The starting design was an antibody Fv that lay against a helical stretch of its target, a head-tail connector protein from Stenotrophomonas. All structures and outcomes described here were model predictions, not experimental results.

Target sequence: MSIPTMMQAKSYLRLIDGDLDAVVILAISAAQAEMDAFIGGDTAALRWPADEDVPGDVTGAALLLLKLHFEESDPERAEQWRAIAQRLLFPYRVASGVKEA

Starting design: VH: DVQLQESGPSLVKPSQTLSLTCSVTGDSISSDFWSWIRKFPGNRLEYMGYVYYKGVTFYNPSLKSRISITRDTSKNQYYLDLNSVTTEDTATYYCANDMYGYWGQGTLVTVSA VL: DIVLTQSPATLSVTPGNSVSLSCRASQSVGKRLHWYQQKSHESPRLLIKFISELESGIPSRFSGSGSGTDFTLSINSVETEDFGMYFCQQLSAISSTFGGGTKLEIK

A model of the two together, with the target as the first chain:
């Protein structure tokens, strides 16, 4: 089960056919990896196994990260989108001794 | 553990730039969100903006043409510059990592001719 | 541009009674809502983070609840040290905003 789902990802990217599905699948995988590394603990897929259980903040952040990994963006804009995504994910972070010291 | 301390002038003249420093101990400012927040007379709190990882900033739109938040990670300090101040900018200014609830003690800045 | 509306503006209570303070957002804020207490001449003190997570060192008589746009801070059996101002804060990546506050006072 992916977050975002393939349907959510293609809707967000405004893709109506399958020509870029392989690229979208890779971008989803990269976005999930980045999100899971940021939040720590159990992965988002484990925390929210059903699509309807995924918090809107988590879906929103995942879609921003997906866009980063799907599109080539200038580095400054990419870091601003990442900051937005990480701020949305902040409530779901597992506390780390390094980050809380 | 984590301590934040504001420093800077307590009196600034209209049209000048208000400049404040936040000194942080017990944690590195190189990551996380580091914010400036002010409290006006009458107990109204206003979020001014933050600086984040790699120097990414966001500013309250009401201040966007006048505000700058910068940092110096080697000194573990971050800064507020507020240009073209008026008496309406008189407030107690706090530095904060509000995601974790760490606040400085606040510094009163009066803007007066 | 998320407006937080706190009510009531002032709440008078006898110590020992329980109270609830309201914070209503103009649009959904997810879990990104904090509650603070601020006494005269002090910095804001974080009570509740992310709607309902009690901050370390805060008495268990404080609790937070709500979802979407409607949020409540509850104080069970108010004590004299609880009097002061209470603020809610939403934390967006673009701009954070605070409610106008509720003053909790004796009587």
């Amino acid at each position: 089960m992916s977050i975002p789902t393939m349907m959510q990802a293609k809707s967000y990217l405004r893709l109506i056919d399958g020509d870029l599905d392989a690229v979208v699948i890779l971008a989803i995988s990269a976005a999930q990896a980045e999100m899971d590394a940021f939040i720590g603990g159990d992965t988002a897929a484990l925390r929210w196994p059903a699509d309807e259980d995924v918090p809107g903040d988590v879906t929103g952040a995942a879609l921003l990260l997906l866009k980063l990994h799907f599109e080539e963006s200038d580095p400054e804009r990419a870091e601003q989108w990442r900051a937005i995504a990480q701020r949305l994910l902040f409530p779901y972070r597992v506390a780390s001794g390094v980050k809380e010291a | 553990d984590v301590q934040l301390q504001e420093s800077g002038p307590s009196l600034v003249k209209p049209s000048q730039t208000l400049s404040l420093t936040c000194s942080v101990t017990g944690d590195s400012i190189s990551s996380d969100f580091w914010s400036w927040i002010r409290k006006f007379p009458g107990n109204r709190l206003e979020y001014m903006g933050y600086v984040y990882y790699k120097g990414v900033t966001f500013y309250n739109p009401s201040l966007k043409s006048r505000i700058s938040i910068t940092r110096d990670t080697s000194k573990n300090q971050y800064y507020l510059d507020l240009n073209s101040v008026t008496t309406e900018d008189t407030a107690t200014y706090y530095c904060a990592n509000d995601m974790y609830g760490y606040w400085g003690q606040g510094t009163l800045v009066t803007v007066s001719a | 541009d998320i407006v937080l509306t706190q009510s009531p503006a002032t709440l008078s209570v006898t110590p020992g009674n329980s109270v609830s303070l309201s914070c209503r957002a103009s649009q959904s804020v997810g879990k990104r809502l904090h509650w603070y207490q601020q006494k005269s001449h002090e910095s804001p003190r974080l009570l509740i983070k992310f709607i309902s997570e009690l901050e370390s060192g805060i008495p268990s008589r404080f609790s937070g609840s709500g979802s979407g746009t409607d949020f409540t801070l509850s104080i069970n059996s108010v004590e004299t040290e609880d009097f002061g101002m209470y603020f809610c804060q939403q934390l967006s990546a673009i701009s954070s905003t605070f409610g106008g506050g509720t003053k909790l006072e004796i009587k």

With each chain numbered sequentially, heavy-chain F33, Y50 and M99 gathered around target R87, while heavy-chain F33, M99 and Y100 met target F90. Heavy-chain CDR-H2 also covered the helix from target E79 to Q86. Light-chain F50 and K31 rested on target P91 and Y92 respectively, light-chain R32 formed a salt bridge with target D57, and light-chain S92 made a backbone hydrogen bond to target R87.

The first trial, heavy-chain Y50→R in CDR-H2, gave a variant predicted to be a poorer binder than the starting design. The tyrosine had lain against target R87, and the variant could not be placed with confidence. An aromatic ring is a good partner for the flat guanidinium group of arginine, whereas a second arginine would probably repel it.

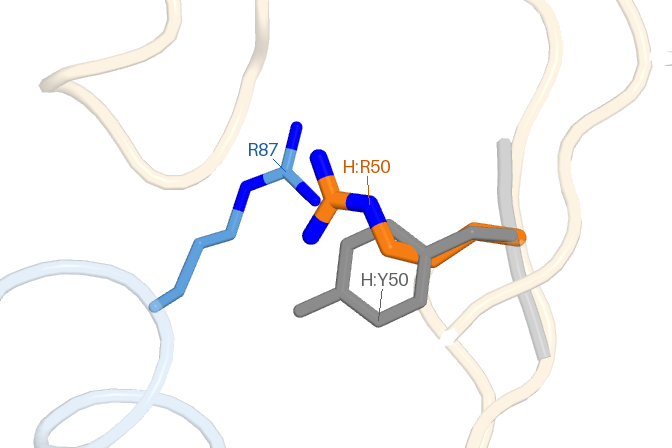
Heavy-chain Y50→R is overlaid on the earlier pose near target R87, with the old side chain gray, the new one orange and the target blue. Here and below, any dashes link polar atoms that lie close in one sampled model; the text goes by what most predictions agree on, which may be fewer bonds.

Heavy-chain F33→Y, in CDR-H1, was expected to weaken binding. The phenylalanine had touched target R87 and F90, and no reliable pose emerged for the variant. Tyrosine adds only a hydroxyl, so the site may have lacked room or a hydrogen-bonding partner for it.

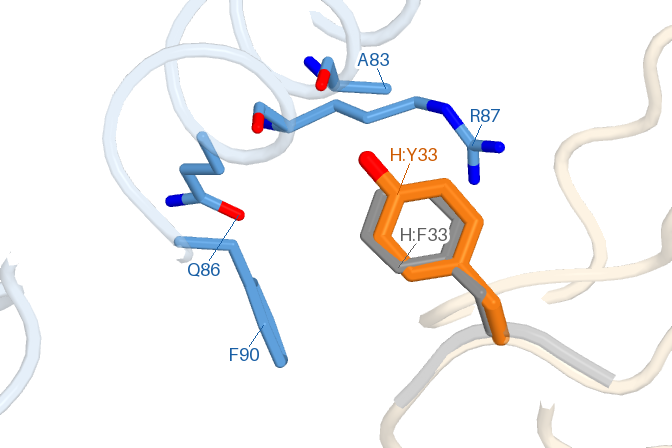
Heavy-chain F33→Y is superimposed on the earlier pose among target A83, Q86, R87 and F90.

Heavy-chain Y50→N was predicted to loosen the complex with the target. The variant's position was uncertain, but a short, polar amide would be unlikely to supply the broad face that tyrosine had offered target R87.

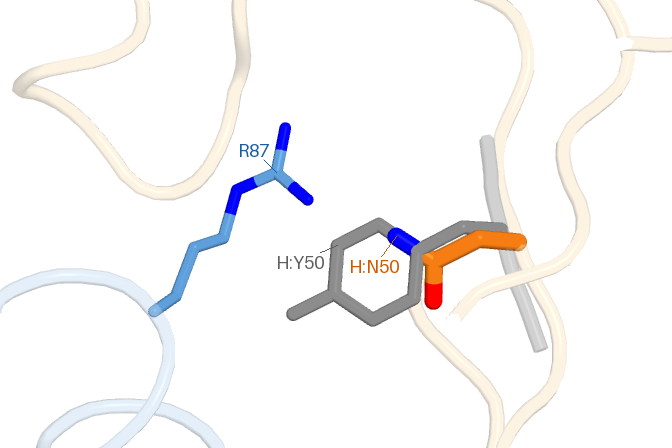
Heavy-chain Y50→N is laid onto the earlier pose beside target R87.

Computationally, the binder carrying heavy-chain F58→Q and Y100→F bound less favorably than the current lead, still the starting design. F58 in CDR-H2 had covered target I84, and Y100 in CDR-H3 had met target F90. Glutamine may have suited the hydrophobic isoleucine poorly, but with two replacements and no dependable pose, the loss could not be assigned to either.

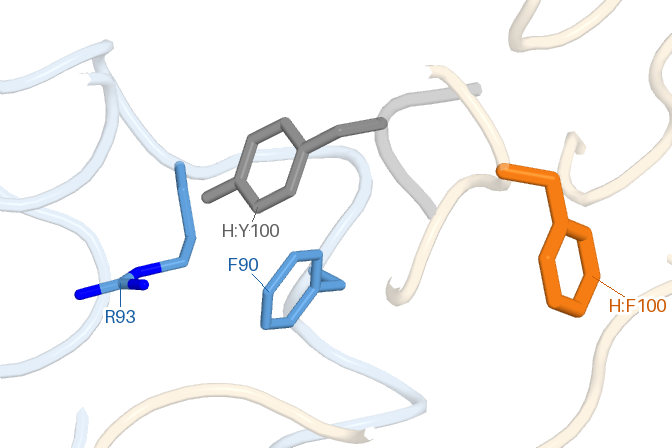
Heavy-chain Y100→F is overlaid on the earlier pose with target F90 and R93.

The variant with heavy-chain K54→E behaved in the model as a compromised binder. This CDR-H2 lysine had leaned on target E79 and formed a salt bridge with it. Although the new arrangement was unresolved, reversing the charge plausibly turned attraction into repulsion.

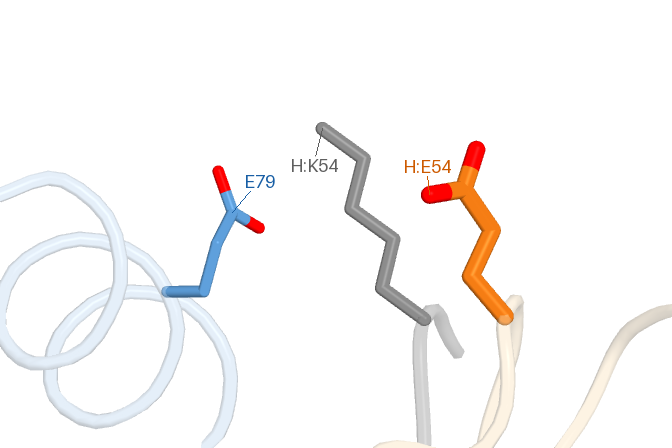
Heavy-chain K54→E is superimposed on the earlier pose next to target E79.

Heavy-chain Y50→A was expected to reduce binding. No trustworthy pose was found, but a methyl group could hardly replace the ring against target R87. Charged, polar and small replacements had now all fared worse here, which suggested that their shared defect was the missing tyrosine ring.

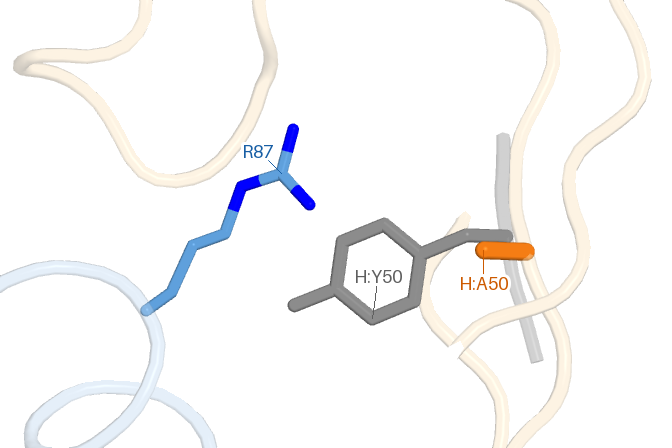
Heavy-chain Y50→A is laid onto the earlier pose near target R87.

Heavy-chain Y100→R was predicted to strengthen the complex, and the variant became the current lead. Arginine kept the contact with target F90, although it brought a positive charge close to target R93. Nearby in CDR-H3, heavy-chain D98 gained a salt bridge with target R87. That new pairing, perhaps helped by the attraction between a cation and an aromatic ring, may have outweighed the repulsion.

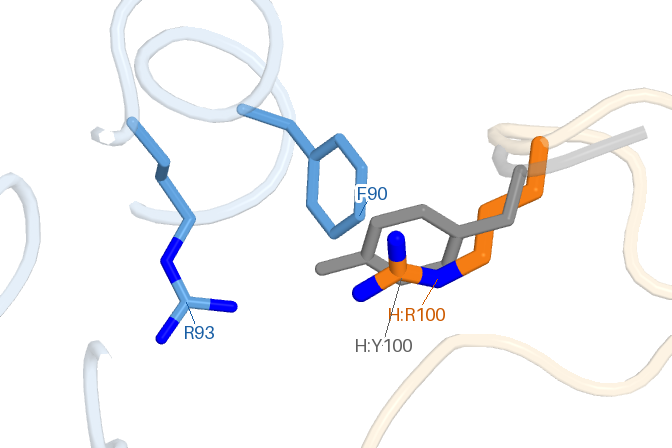
Heavy-chain Y100→R is shown with target F90 and R93.

Computationally, the binder with heavy-chain F33→H and light-chain S92→P bound far less favorably than the current lead. Both original residues had engaged target R87, F33 by packing and S92, in CDR-L3, through a backbone hydrogen bond. The variant could not be positioned reliably. Histidine is more polar than phenylalanine and proline restricts the backbone, so either might have disturbed the hold on that arginine.

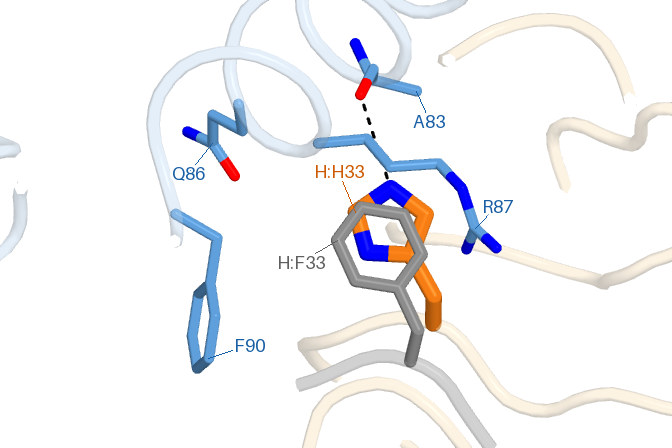
Heavy-chain F33→H appears among target A83, Q86, R87 and F90.

The variant with light-chain A93→P behaved in the model as an improved binder and was carried forward. Alanine had touched target I84, R87 and L88, of which proline retained the two hydrophobic residues. Heavy-chain F33 gained contacts with target A83 and Q86, and light-chain F50 with target F90. Proline may have stiffened CDR-L3 in a shape that seated both chains better.

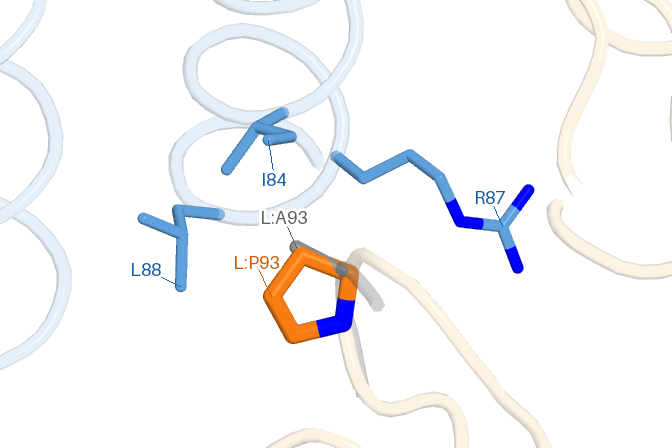
Light-chain A93→P is shown against target I84, R87 and L88.

Heavy-chain D32→I together with light-chain F50→V was expected to weaken binding. In CDR-H1, the aspartate had touched target F90, whereas isoleucine met target F38 instead. In CDR-L2, phenylalanine had spanned target F90 and P91, but the smaller valine reached only P91. Reduced coverage of target F90 was a likely cause, to which either replacement could have contributed.

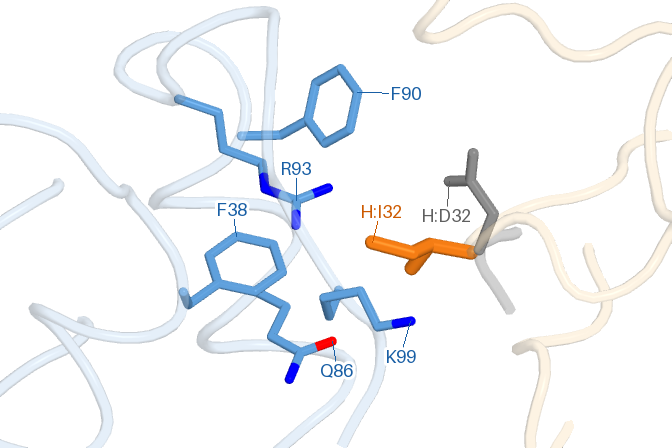
Heavy-chain D32→I appears with target F38, Q86, F90, R93 and K99.

Heavy-chain D32→E with heavy-chain Y52→I was predicted to give a weaker complex. Glutamate preserved the contact with target F90 and added a salt bridge to target R93. Isoleucine still touched target A83, but lost the packing and hydrogen bond that the CDR-H2 tyrosine had made with target Q86. Light-chain I94 also parted from target I84. The added salt bridge apparently did not repay these losses.

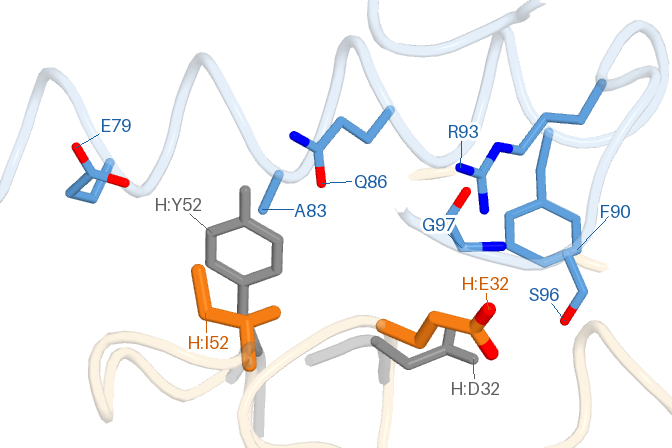
Heavy-chain Y52→I and D32→E are shown with target E79, A83, Q86, F90, R93, S96 and G97.

Computationally, light-chain K31→R compared unfavorably with the current lead. This CDR-L1 lysine had rested on target P91 and Y92, while arginine touched only Y92. Since the charge was conserved, the difference probably lay in how the bulkier tip fitted.

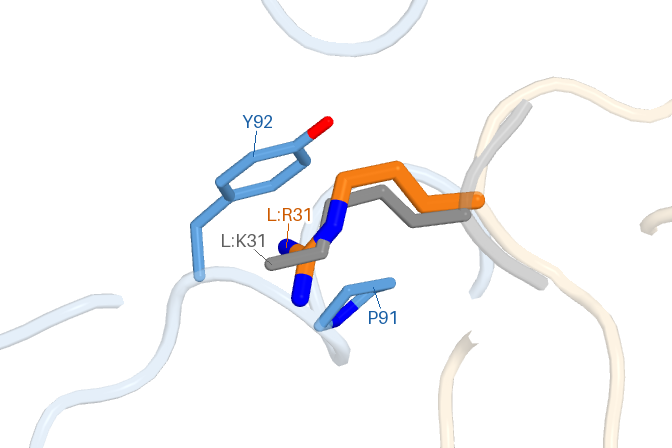
Light-chain K31→R is shown beside target P91 and Y92.

The variant combining light-chain K31→R and S92→G behaved in the model as a better binder and became the current lead. This time arginine kept contact with both target P91 and Y92. Serine had by now only grazed target R87, whereas glycine made a backbone hydrogen bond to it. Light-chain P93 gained another to the same residue, and heavy-chain Y53 reached target E79.

Because K31→R alone had been unfavorable, the comparison pointed to glycine, whose conformational freedom may have let the CDR-L3 backbone approach target R87. Glycine was not tested alone, so whether the arginine helped in its company remained unknown.

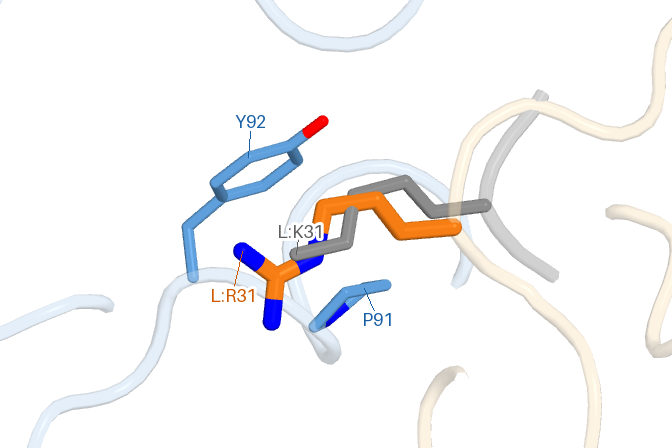
Light-chain K31→R in the double variant is shown with target P91 and Y92.

Heavy-chain V56→Y with light-chain P93→D was expected to weaken binding greatly. The CDR-H2 valine had sat against target E79 and Q80, and the proline had covered target I84 and L88 besides bonding to R87. No convincing pose was obtained. Aspartate would put a charge against a hydrophobic patch and tyrosine might crowd the helix, but their effects were not separated.

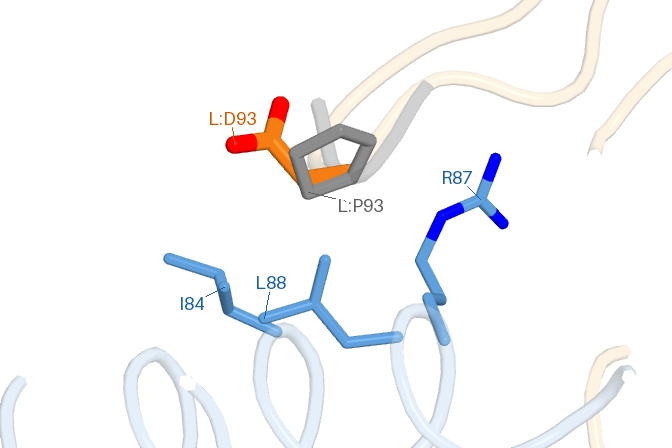
Light-chain P93→D appears with target I84, R87 and L88.

Heavy-chain Y52→G with light-chain E53→I was predicted to give a much weaker complex. The tyrosine had lain along target R82, A83 and Q86, hydrogen-bonding to the last, while the CDR-L2 glutamate had merely brushed target P91. Neither new residue held a steady contact. Heavy-chain F33 also lost target F90, heavy-chain Y53 lost target E79 and light-chain R31 lost target P91, although heavy-chain K54 regained its salt bridge to target E79. Removing the tyrosine seemed the likelier cause, given how much it had touched, but this was not isolated.

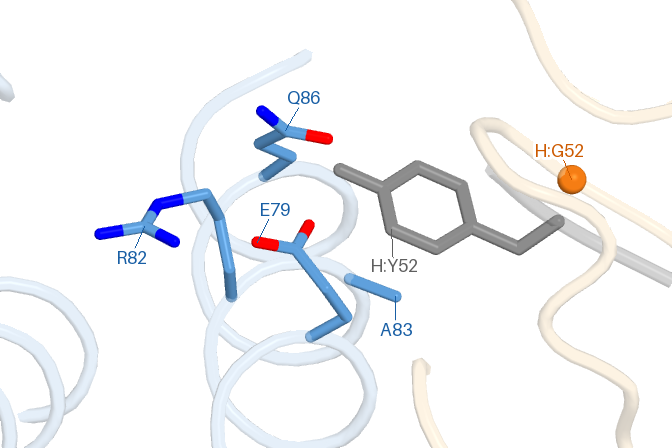
Heavy-chain Y52→G is shown with target E79, R82, A83 and Q86.

Computationally, the binder carrying heavy-chain Y52→E bound less well than the current lead. Glutamate kept only target A83, giving up R82 and both the packing and hydrogen bond at Q86. Heavy-chain F33 and Y53 and light-chain R31 lost contact with target A83, E79 and P91 respectively. The tyrosine thus appeared to help seat the wider interface, a role that a flexible acid could not fill.

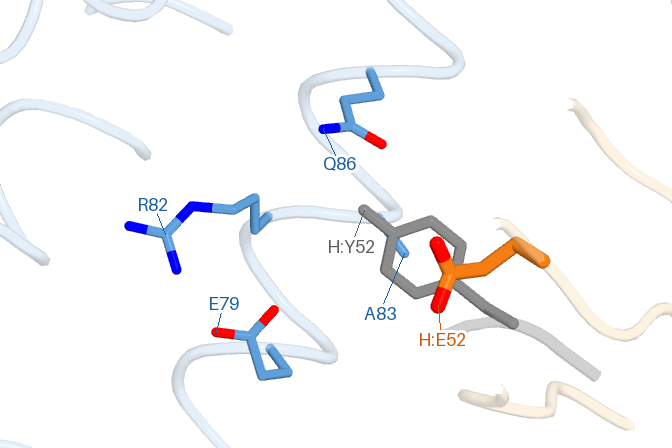
Heavy-chain Y52→E is shown with target E79, R82, A83 and Q86.

The best design overall carried heavy-chain Y100→R and light-chain K31→R, S92→G and A93→P. It was predicted to bind far better than the starting design, with moderate confidence in the modelled interface.

Final design: VH: DVQLQESGPSLVKPSQTLSLTCSVTGDSISSDFWSWIRKFPGNRLEYMGYVYYKGVTFYNPSLKSRISITRDTSKNQYYLDLNSVTTEDTATYYCANDMRGYWGQGTLVTVSA VL: DIVLTQSPATLSVTPGNSVSLSCRASQSVGRRLHWYQQKSHESPRLLIKFISELESGIPSRFSGSGSGTDFTLSINSVETEDFGMYFCQQLGPISSTFGGGTKLEIK

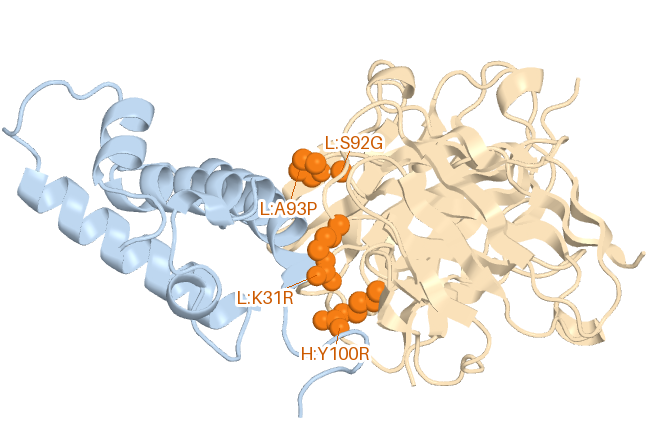
The whole final complex is shown with the target pale blue, the binder pale orange and the side chains that differ from the start as orange spheres.

The predictions favored a binder that surrounded target R87 and covered the hydrophobic surface beside it. Around that arginine, this meant aromatic heavy-chain F33 and Y50, nonpolar heavy-chain M99, acidic heavy-chain D98, and backbone hydrogen bonds from light-chain G92 and P93. Target F90 was covered by heavy-chain F33, M99 and R100 and light-chain F50, and the patch at target I84 and L88 by nonpolar heavy-chain F58 and light-chain P93 and I94. Heavy-chain Y52 supplied both a ring and a hydrogen bond for target Q86.

The predictions disfavored replacing heavy-chain Y50 or Y52, adding even a hydroxyl to heavy-chain F33, and placing an acid at heavy-chain position 54 near target E79. On the less direct evidence of paired replacements, they also argued against uncovering target F90 or setting polar or charged side chains against target I84 and L88.